# Substitutions in a minibinder against Secretion system protein E

The target was Secretion system protein E from unclassified Candidatus Bathyarchaeota.

Target sequence: MVKGKRSLGKLRQSLANLGQKLSKLKFWKSEKVKYVPSAPPKPLPRGYKVVERYPLYEPFVHIAIVQNPRTGEFKYIIDELQLDTLEQGVYDRILDILLAEIRSPKEEIVDPREFFDREARKIVSKYRISLGWLPEVSWSKILYHAERDLVGYGESIP

Starting binder sequence: EKFLLYFHKNGGFFGLIFIIKKIAKIKDKKKRDEYLEQVKEESKKLSPTAQKLINKAIEQVKKQ

Co-folded model of the target and the binder:
Amino acid sequence: MVKGKRSLGKLRQSLANLGQKLSKLKFWKSEKVKYVPSAPPKPLPRGYKVVERYPLYEPFVHIAIVQNPRTGEFKYIIDELQLDTLEQGVYDRILDILLAEIRSPKEEIVDPREFFDREARKIVSKYRISLGWLPEVSWSKILYHAERDLVGYGESIP
Amino acid sequence: EKFLLYFHKNGGFFGLIFIIKKIAKIKDKKKRDEYLEQVKEESKKLSPTAQKLINKAIEQVKKQ
């Protein structure tokens, strides 16, 4: 069906653009990232079946391309790894302290990702913030979310 | 002013945060609030989370 092929092609192009933006986040690739569980799949919209599923940014982001077989319509689902309640609280607390206490560095910020990591680690140390039982895993997740939110690629993930 | 535009181009989120901290030192409350509105406008190019944080920082300054 010509409509389905064109819709799928446009969808793949949009996702390729997103994938290029996400590939700039390679700073988070530590040895511990391999222990981070992948994001669980979101529930499918009613009437849709998965046509294709692949990692866009392992382990944090996966894409599911779904199609309603009755209409031929394609959609995409972004399965993004979420912070759990403790991790979210830690992230929120780090951000609050950062806003209150951060000072301009003497030199221009060359790498905002590294700057955040360094300043956030100072905050965690200073205030003895606990990351729970798997701190390296939780930290990797927090750094991904901070990169997405603060260093950014100018566009939000849909 | 010109430094707000310059800082936005070079700093993104962190640049706006540092500008807000400089604006917080302005004694003239009316001028201070005018500059904060310019920062808020510039923040619209950032992620929703970054915008929320910028707005939070702005409101904290206004409460001083």

All structures and binding outcomes here were predicted by computation, and none came from an assay.

## Round 1

The starting binder, the first template, received K to F at position 21, A to G at 50 and L to V at 53. K21 had hydrogen-bonded to the target's L99 backbone and touched I102, A50 had grazed D149, and L53 had rested on L95 and L99.

The set was predicted to be harmless but was not kept. F21 and V53 retained the nonpolar contacts, and new ones elsewhere with target G152 and Y153 may have offset the lost hydrogen bond.

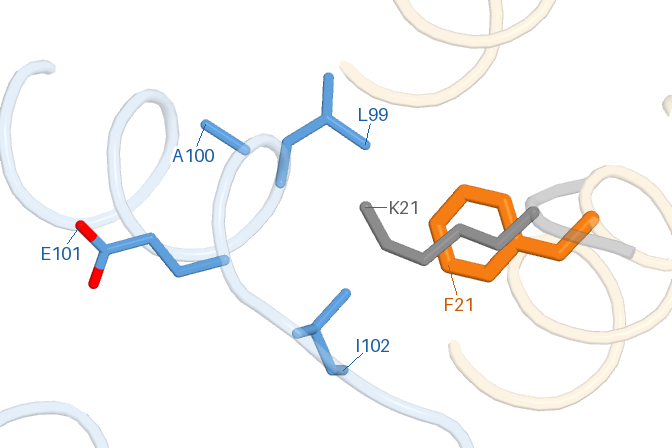
K to F at position 21 near target L99 to I102, with the old side chain gray, the new one orange and target residues blue. In every panel, a dashed line is a polar contact in that particular model; the text follows the consensus of the predictions, so the two can differ.

## Round 2

The substitutions were S to A at position 47 and A to K at 50. Both original residues had met target D149, with S47 hydrogen-bonding to its backbone.

Predicted binding was far weaker, and the binder could not be placed reliably. Losing the hydroxyl or crowding the site with lysine could have been responsible.

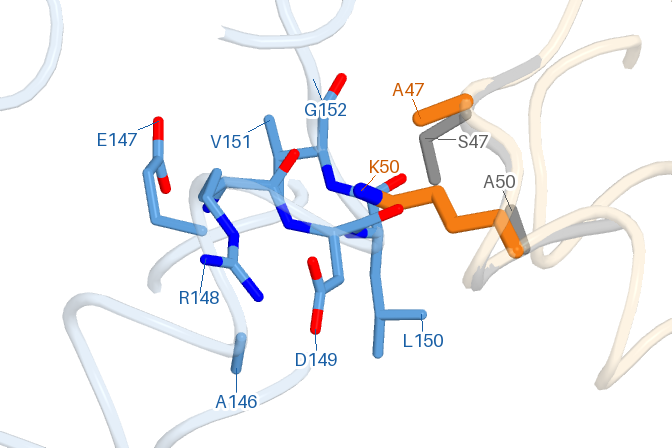
S to A at position 47 and A to K at 50, overlaid on the template's pose near target A146 to G152.

## Round 3

This round combined N to Y at position 10, I to L at 17 and T to V at 49. On the target, N10 had brushed E108, I17 had touched L99, and T49 had touched D149.

The combination was predicted to be helpful and became the template. Y10 lay against target I109, while L17 and V49 kept the earlier partners. The ring plausibly added hydrophobic contact, though its effect was not isolated.

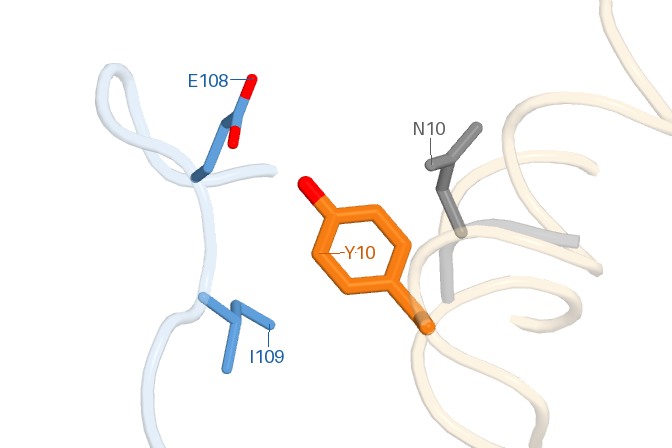
N to Y at position 10, beside target E108 and I109.

## Round 4

Next came G to P at position 11, F to L at 13 and F to Q at 18. G11 had lacked a stable partner, F13 had touched target L150, and F18 had covered target I102 to P105 and F115.

Predicted binding was weaker, so the template stayed. L13 still met L150, but Q18 lost R103, S104 and F115 while gaining I109. A polar amide was probably a poor replacement for the broad ring.

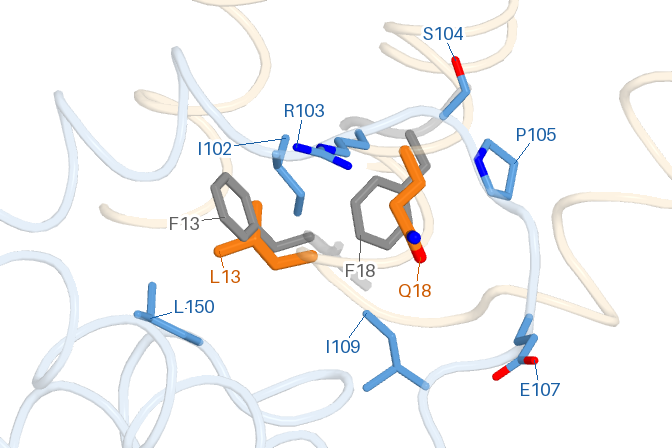
F to Q at position 18 and F to L at 13, with target residues including I102, P105 and L150.

## Round 5

The binder received S to Y at position 47, V to N at 49 and Q to K at 60. S47 and V49 had engaged target D149, and Q60 had skimmed L99.

This was predicted to be very harmful. Y47 moved to target Y153 and G154, N49 hydrogen-bonded to D149, and K60 grazed A100. The new bond apparently could not make up for losing serine's hold on the backbone.

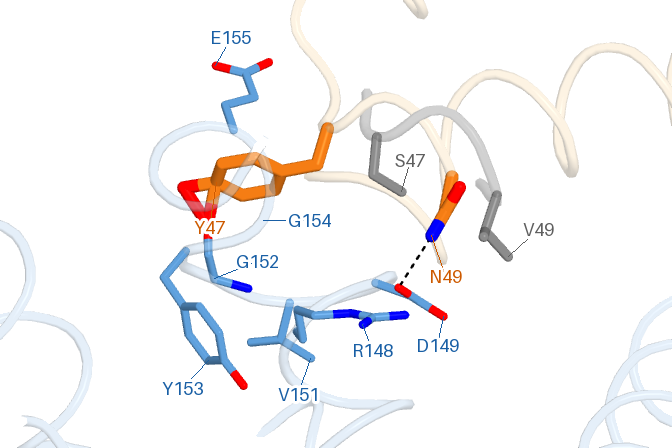
S to Y at position 47 and V to N at 49, near target D149, Y153 and G154.

## Round 6

K to R at position 9 was paired with F to L at 18. K9 had leaned on target E108, and F18 had spanned I102 to P105 and F115.

The pair weakened predicted binding. R9 kept E108, but L18 fell short of P105 and F115, and binder F14 lost target I102. This suggested that position 18 needed size as well as hydrophobicity.

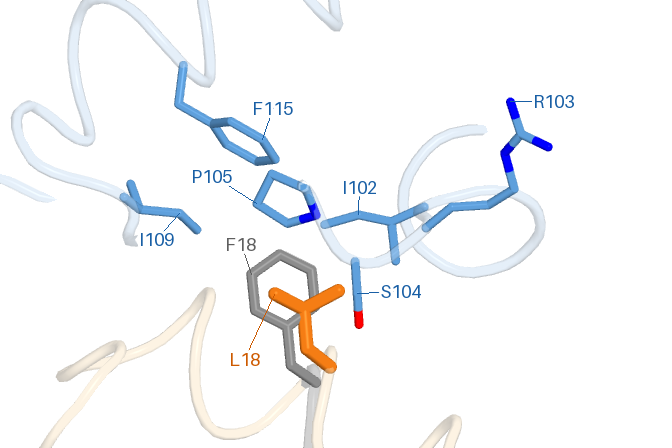
F to L at position 18, with target I102 to P105, I109 and F115.

## Round 7

The substitutions were G to I at position 11, L to I at 17 and F to P at 18. G11 had made no lasting contact, L17 had touched target L99, and F18 had covered the loop from I102 to P105 and nearby F115.

Predicted binding was much weaker. I11 grazed target Y153 and I17 met L99 and I102, but P18 kept only P105. Proline may also have distorted the helix, and binder K21 now sat near target R103, another positive charge.

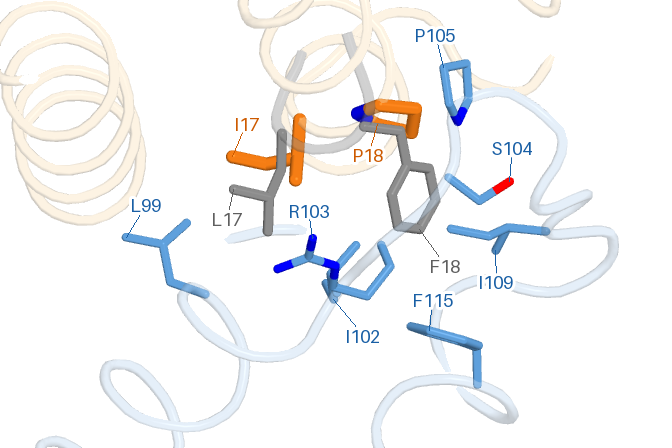
F to P at position 18 and L to I at 17, near target L99, I102 and P105.

## Round 8

This variant carried K to D at position 21, V to L at 49 and A to I at 50. K21 had bonded to the target's L99 backbone, V49 had touched D149, and A50 had brushed D149 and L150.

The set was predicted to be very harmful, leaving no dependable binding arrangement. Aspartate cannot donate lysine's hydrogen bond, though that bond had been dispensable in round 1. The negative charge or the added bulk near D149 may have mattered more.

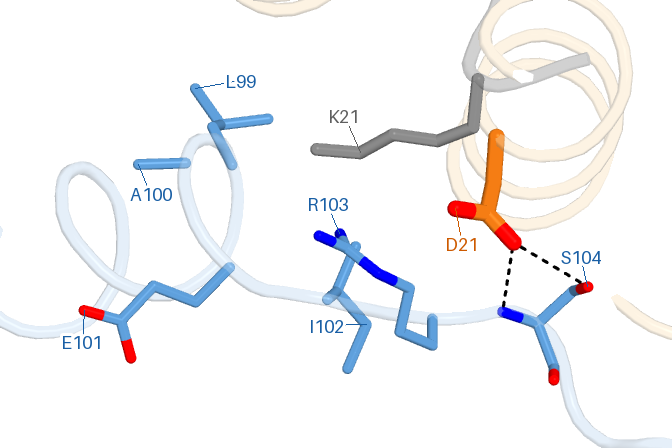
K to D at position 21, beside target L99 to S104.

## Round 9

F to T at position 7 accompanied S to Y at 47. F7 had lightly touched target Y153, and S47 had bonded to the D149 backbone.

Predicted binding was weaker. T7 had no stable partner, and Y47 left D149 for target R148 and S156. As in rounds 2 and 5, the result fit a preference for serine, although position 47 never changed alone.

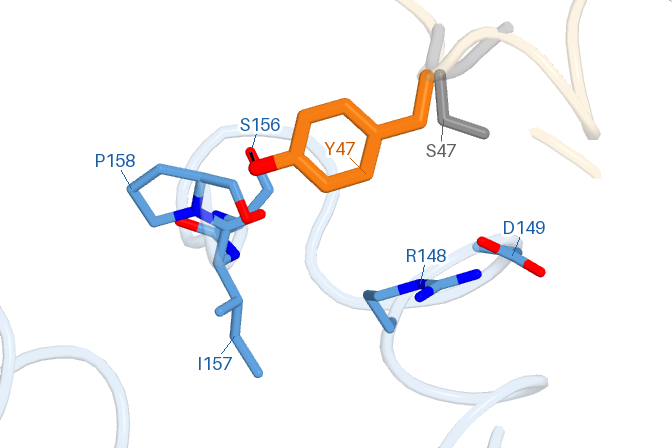
S to Y at position 47, with target R148, D149 and S156 to P158.

## Round 10

The template from round 3 received G to A at position 12 and A to G at 57. G12 had just reached target Y153, and A57 had rested on L99.

Predicted binding was stronger, and this became the template. A12 settled against Y153, while G57 only skimmed L99. Alanine may have helped through that contact or by steadying its helix.

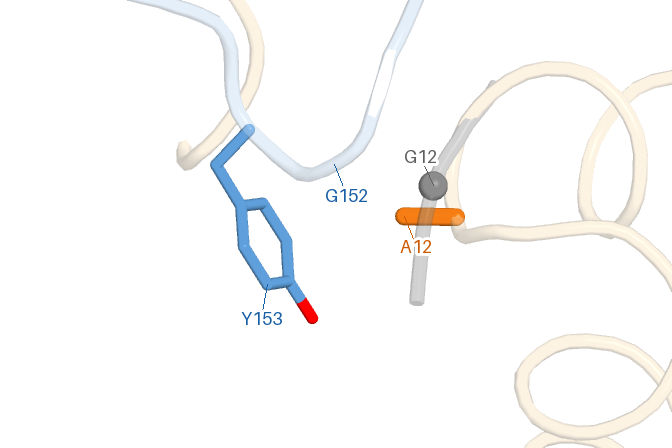
G to A at position 12, beside target G152 and Y153.

## Round 11

The substitutions were I to V at position 20 and Q to E at 60. I20 had lacked a consistent target contact, and Q60 had grazed target L99.

They were predicted to be harmless and were not carried forward. Neither new residue engaged the target steadily, which probably explained the indifference. Binder K21 gained contact with target I102 as F14 lost it.

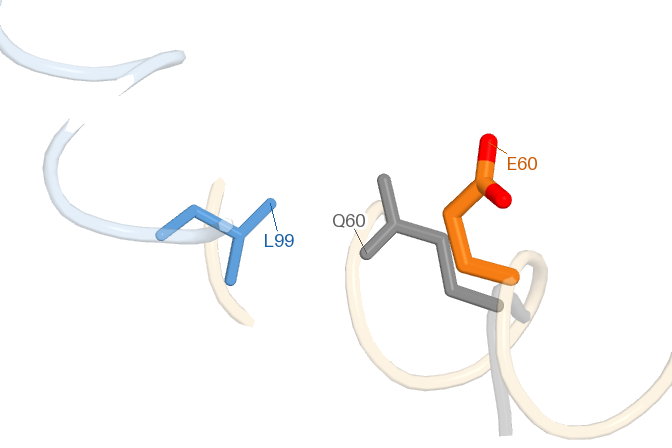
Q to E at position 60, near target L99.

## Round 12

This round made L to F at position 17, F to Y at 18 and K to Y at 21. On the target, L17 had brushed L99 and I102, F18 had covered I102 to P105 and F115, and K21 had bonded to the L99 and A100 backbone.

Predicted binding was far weaker, with no trustworthy placement of the binder. These large rings may have overcrowded one face of the helix.

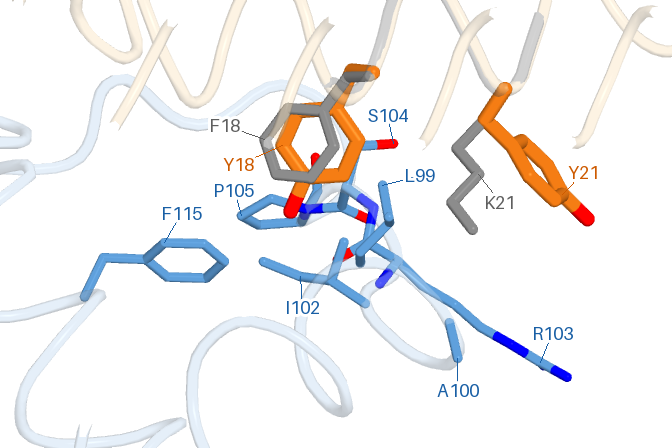
F to Y at position 18 and K to Y at 21, overlaid on the template's pose near target L99, I102 and F115.

## Round 13

Next were L to K at position 4, E to A at 34 and E to A at 42. Only E42 had touched the target, faintly, at Y153.

The set was predicted to be helpful and became the template. None of the new residues made a lasting target contact. Binder K21 gained target I102 and binder F14 lost P112, which did not explain the improvement. A shift in charge or helix stability was possible.

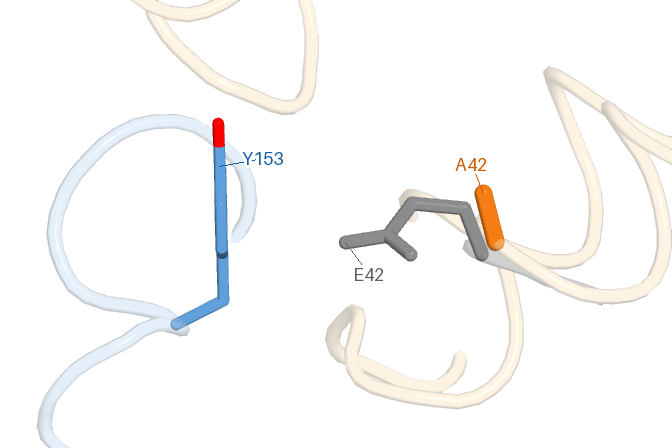
E to A at position 42, near target Y153.

## Round 14

K to L at position 21 came with K to R at 56. K21 had bonded to the target's L99 and A100 backbone and touched I102. K56 had formed a salt bridge with target D96 and lain along L99.

This was predicted to be very harmful. R56 kept both interactions, while L21 touched I102 and R103 without hydrogen bonds. Binder K9 also lost its bonds to target K106 and I109. Since F21 had been tolerated in round 1, this wider disturbance may have contributed.

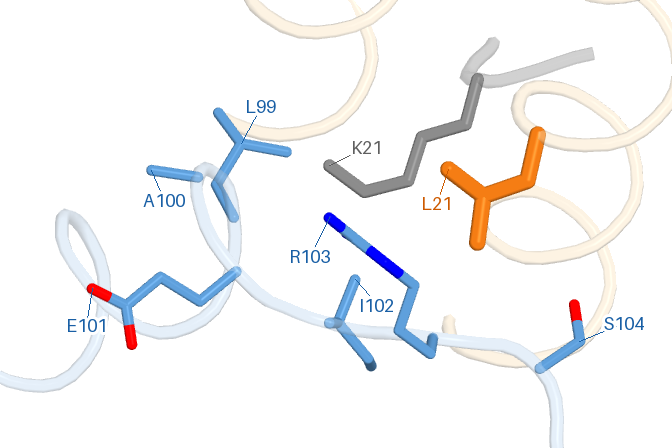
K to L at position 21, beside target L99 to S104.

## Round 15

The binder received Y to I at position 10, A to I at 12 and K to N at 56. Y10 had contacted target S104, P105 and I109 and bonded to the P105 backbone. A12 by then had no steady partner, and K56 had paired with target D96.

Predicted binding was much weaker, and the complex could not be modelled with confidence. Removing both the tyrosine and the salt-bridging charge was a plausible cause.

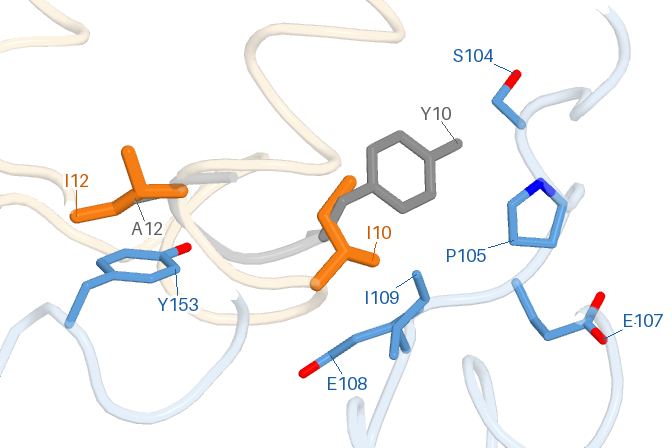
Y to I at position 10 and A to I at 12, overlaid on the template's pose near target P105, I109 and Y153.

## Round 16

K to R at position 9 was joined by F to Q at 13. K9 had bonded to the target backbone at K106 and I109 and touched E107 and E108, while F13 had rested on L150.

The pair was predicted to be very harmful. R9 kept the bonds but lost E107 and E108, and binder F14 and L17 also shed contacts. Q13 still met L150, but its polar amide probably suited that leucine poorly.

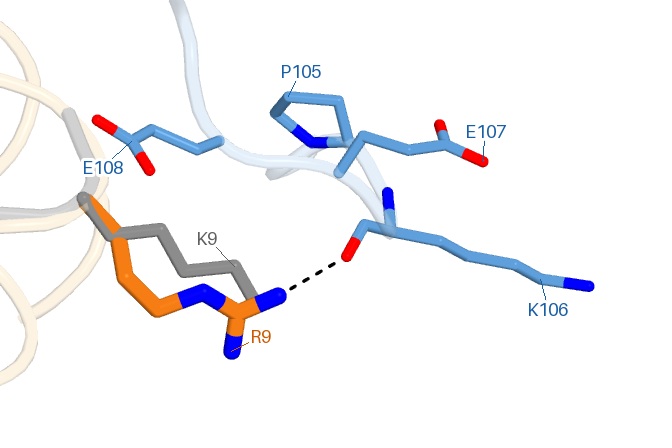
K to R at position 9, beside target P105 to E108.

## Round 17

The substitutions were Y to L at position 10, F to L at 13 and F to M at 14. On the target, Y10 had engaged S104, P105 and I109, F13 had met L150, and F14 had nestled among I102, I109, F115 and F116.

Predicted binding was far weaker, and no reliable arrangement emerged. Flexible nonpolar chains presumably could not reproduce the broad surfaces of the rings.

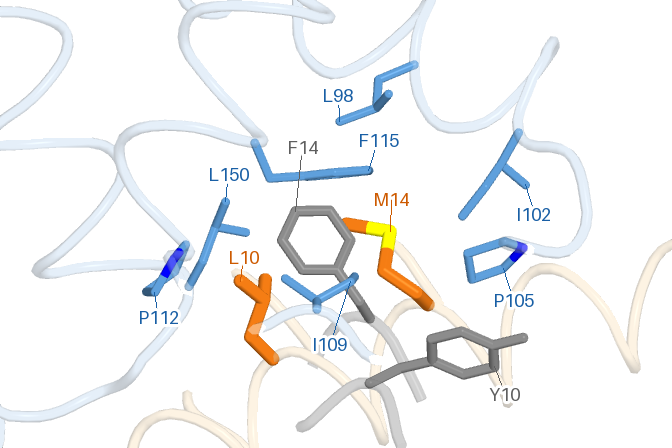
F to M at position 14 and Y to L at 10, with target residues including I102, P105, I109 and F115.

## Round 18

F to E at position 13 was combined with A to N at 50. F13 had lain against target L150, and A50 had grazed D149 and L150.

This was predicted to be very harmful, leaving the binder's placement uncertain. Glutamate probably matched the hydrophobic L150 badly and may have been repelled by D149.

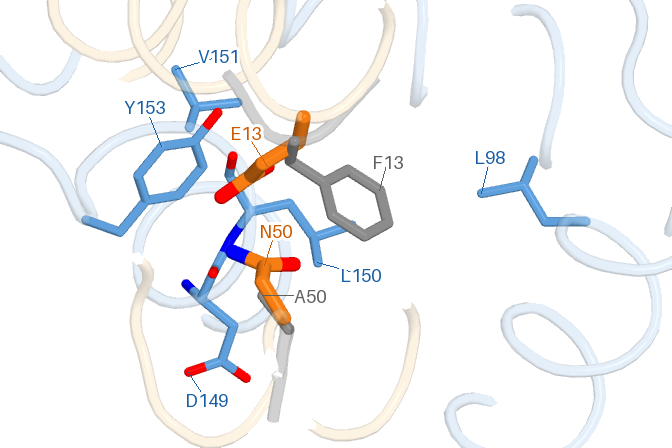
F to E at position 13 and A to N at 50, overlaid on the template's pose near target L98, D149 and L150.

## What the predictions favored

The best design was the template from round 13, which carried the substitutions of rounds 3, 10 and 13. Its predicted binding was far stronger than the starting binder's, and its interface was modelled confidently.

Final binder sequence: EKFKLYFHKYGAFFGLLFIIKKIAKIKDKKKRDAYLEQVKEASKKLSPVAQKLINKGIEQVKKQ

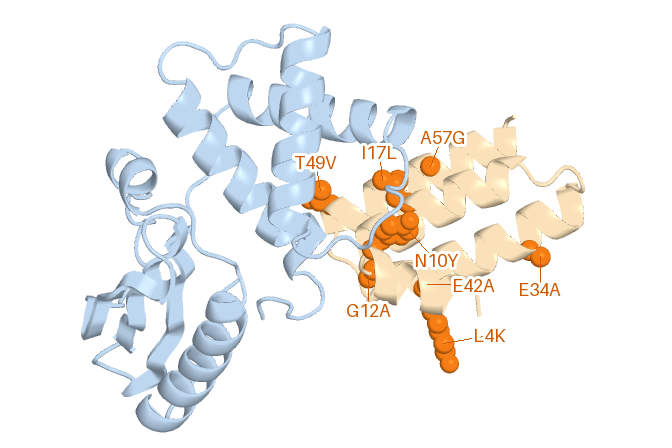
The final complex, with the target pale blue, the binder pale orange and side chains that differ from the start as orange spheres.

The predictions favored an aromatic core on the binder: Y10 against target P105 and I109, F13 on L150, F14 among I102, I109, F115 and F116, and F18 across I102 to P105. Beside it, the binder's aliphatic L17 and L53 covered target L99.

Around that core, they favored polar anchors. Binder K9 held the target backbone at K106 and I109, K21 held it at L99 and A100, and S47 held it at D149, with V49 alongside. A positive side chain at binder position 56 paired with target D96.

The predictions disfavored variants with smaller or polar replacements for the rings, crowded aromatics at positions 17, 18 and 21, loss of serine at 47, or a residue larger than alanine at 50. Because substitutions always came in groups, each preference for a single position remained an inference.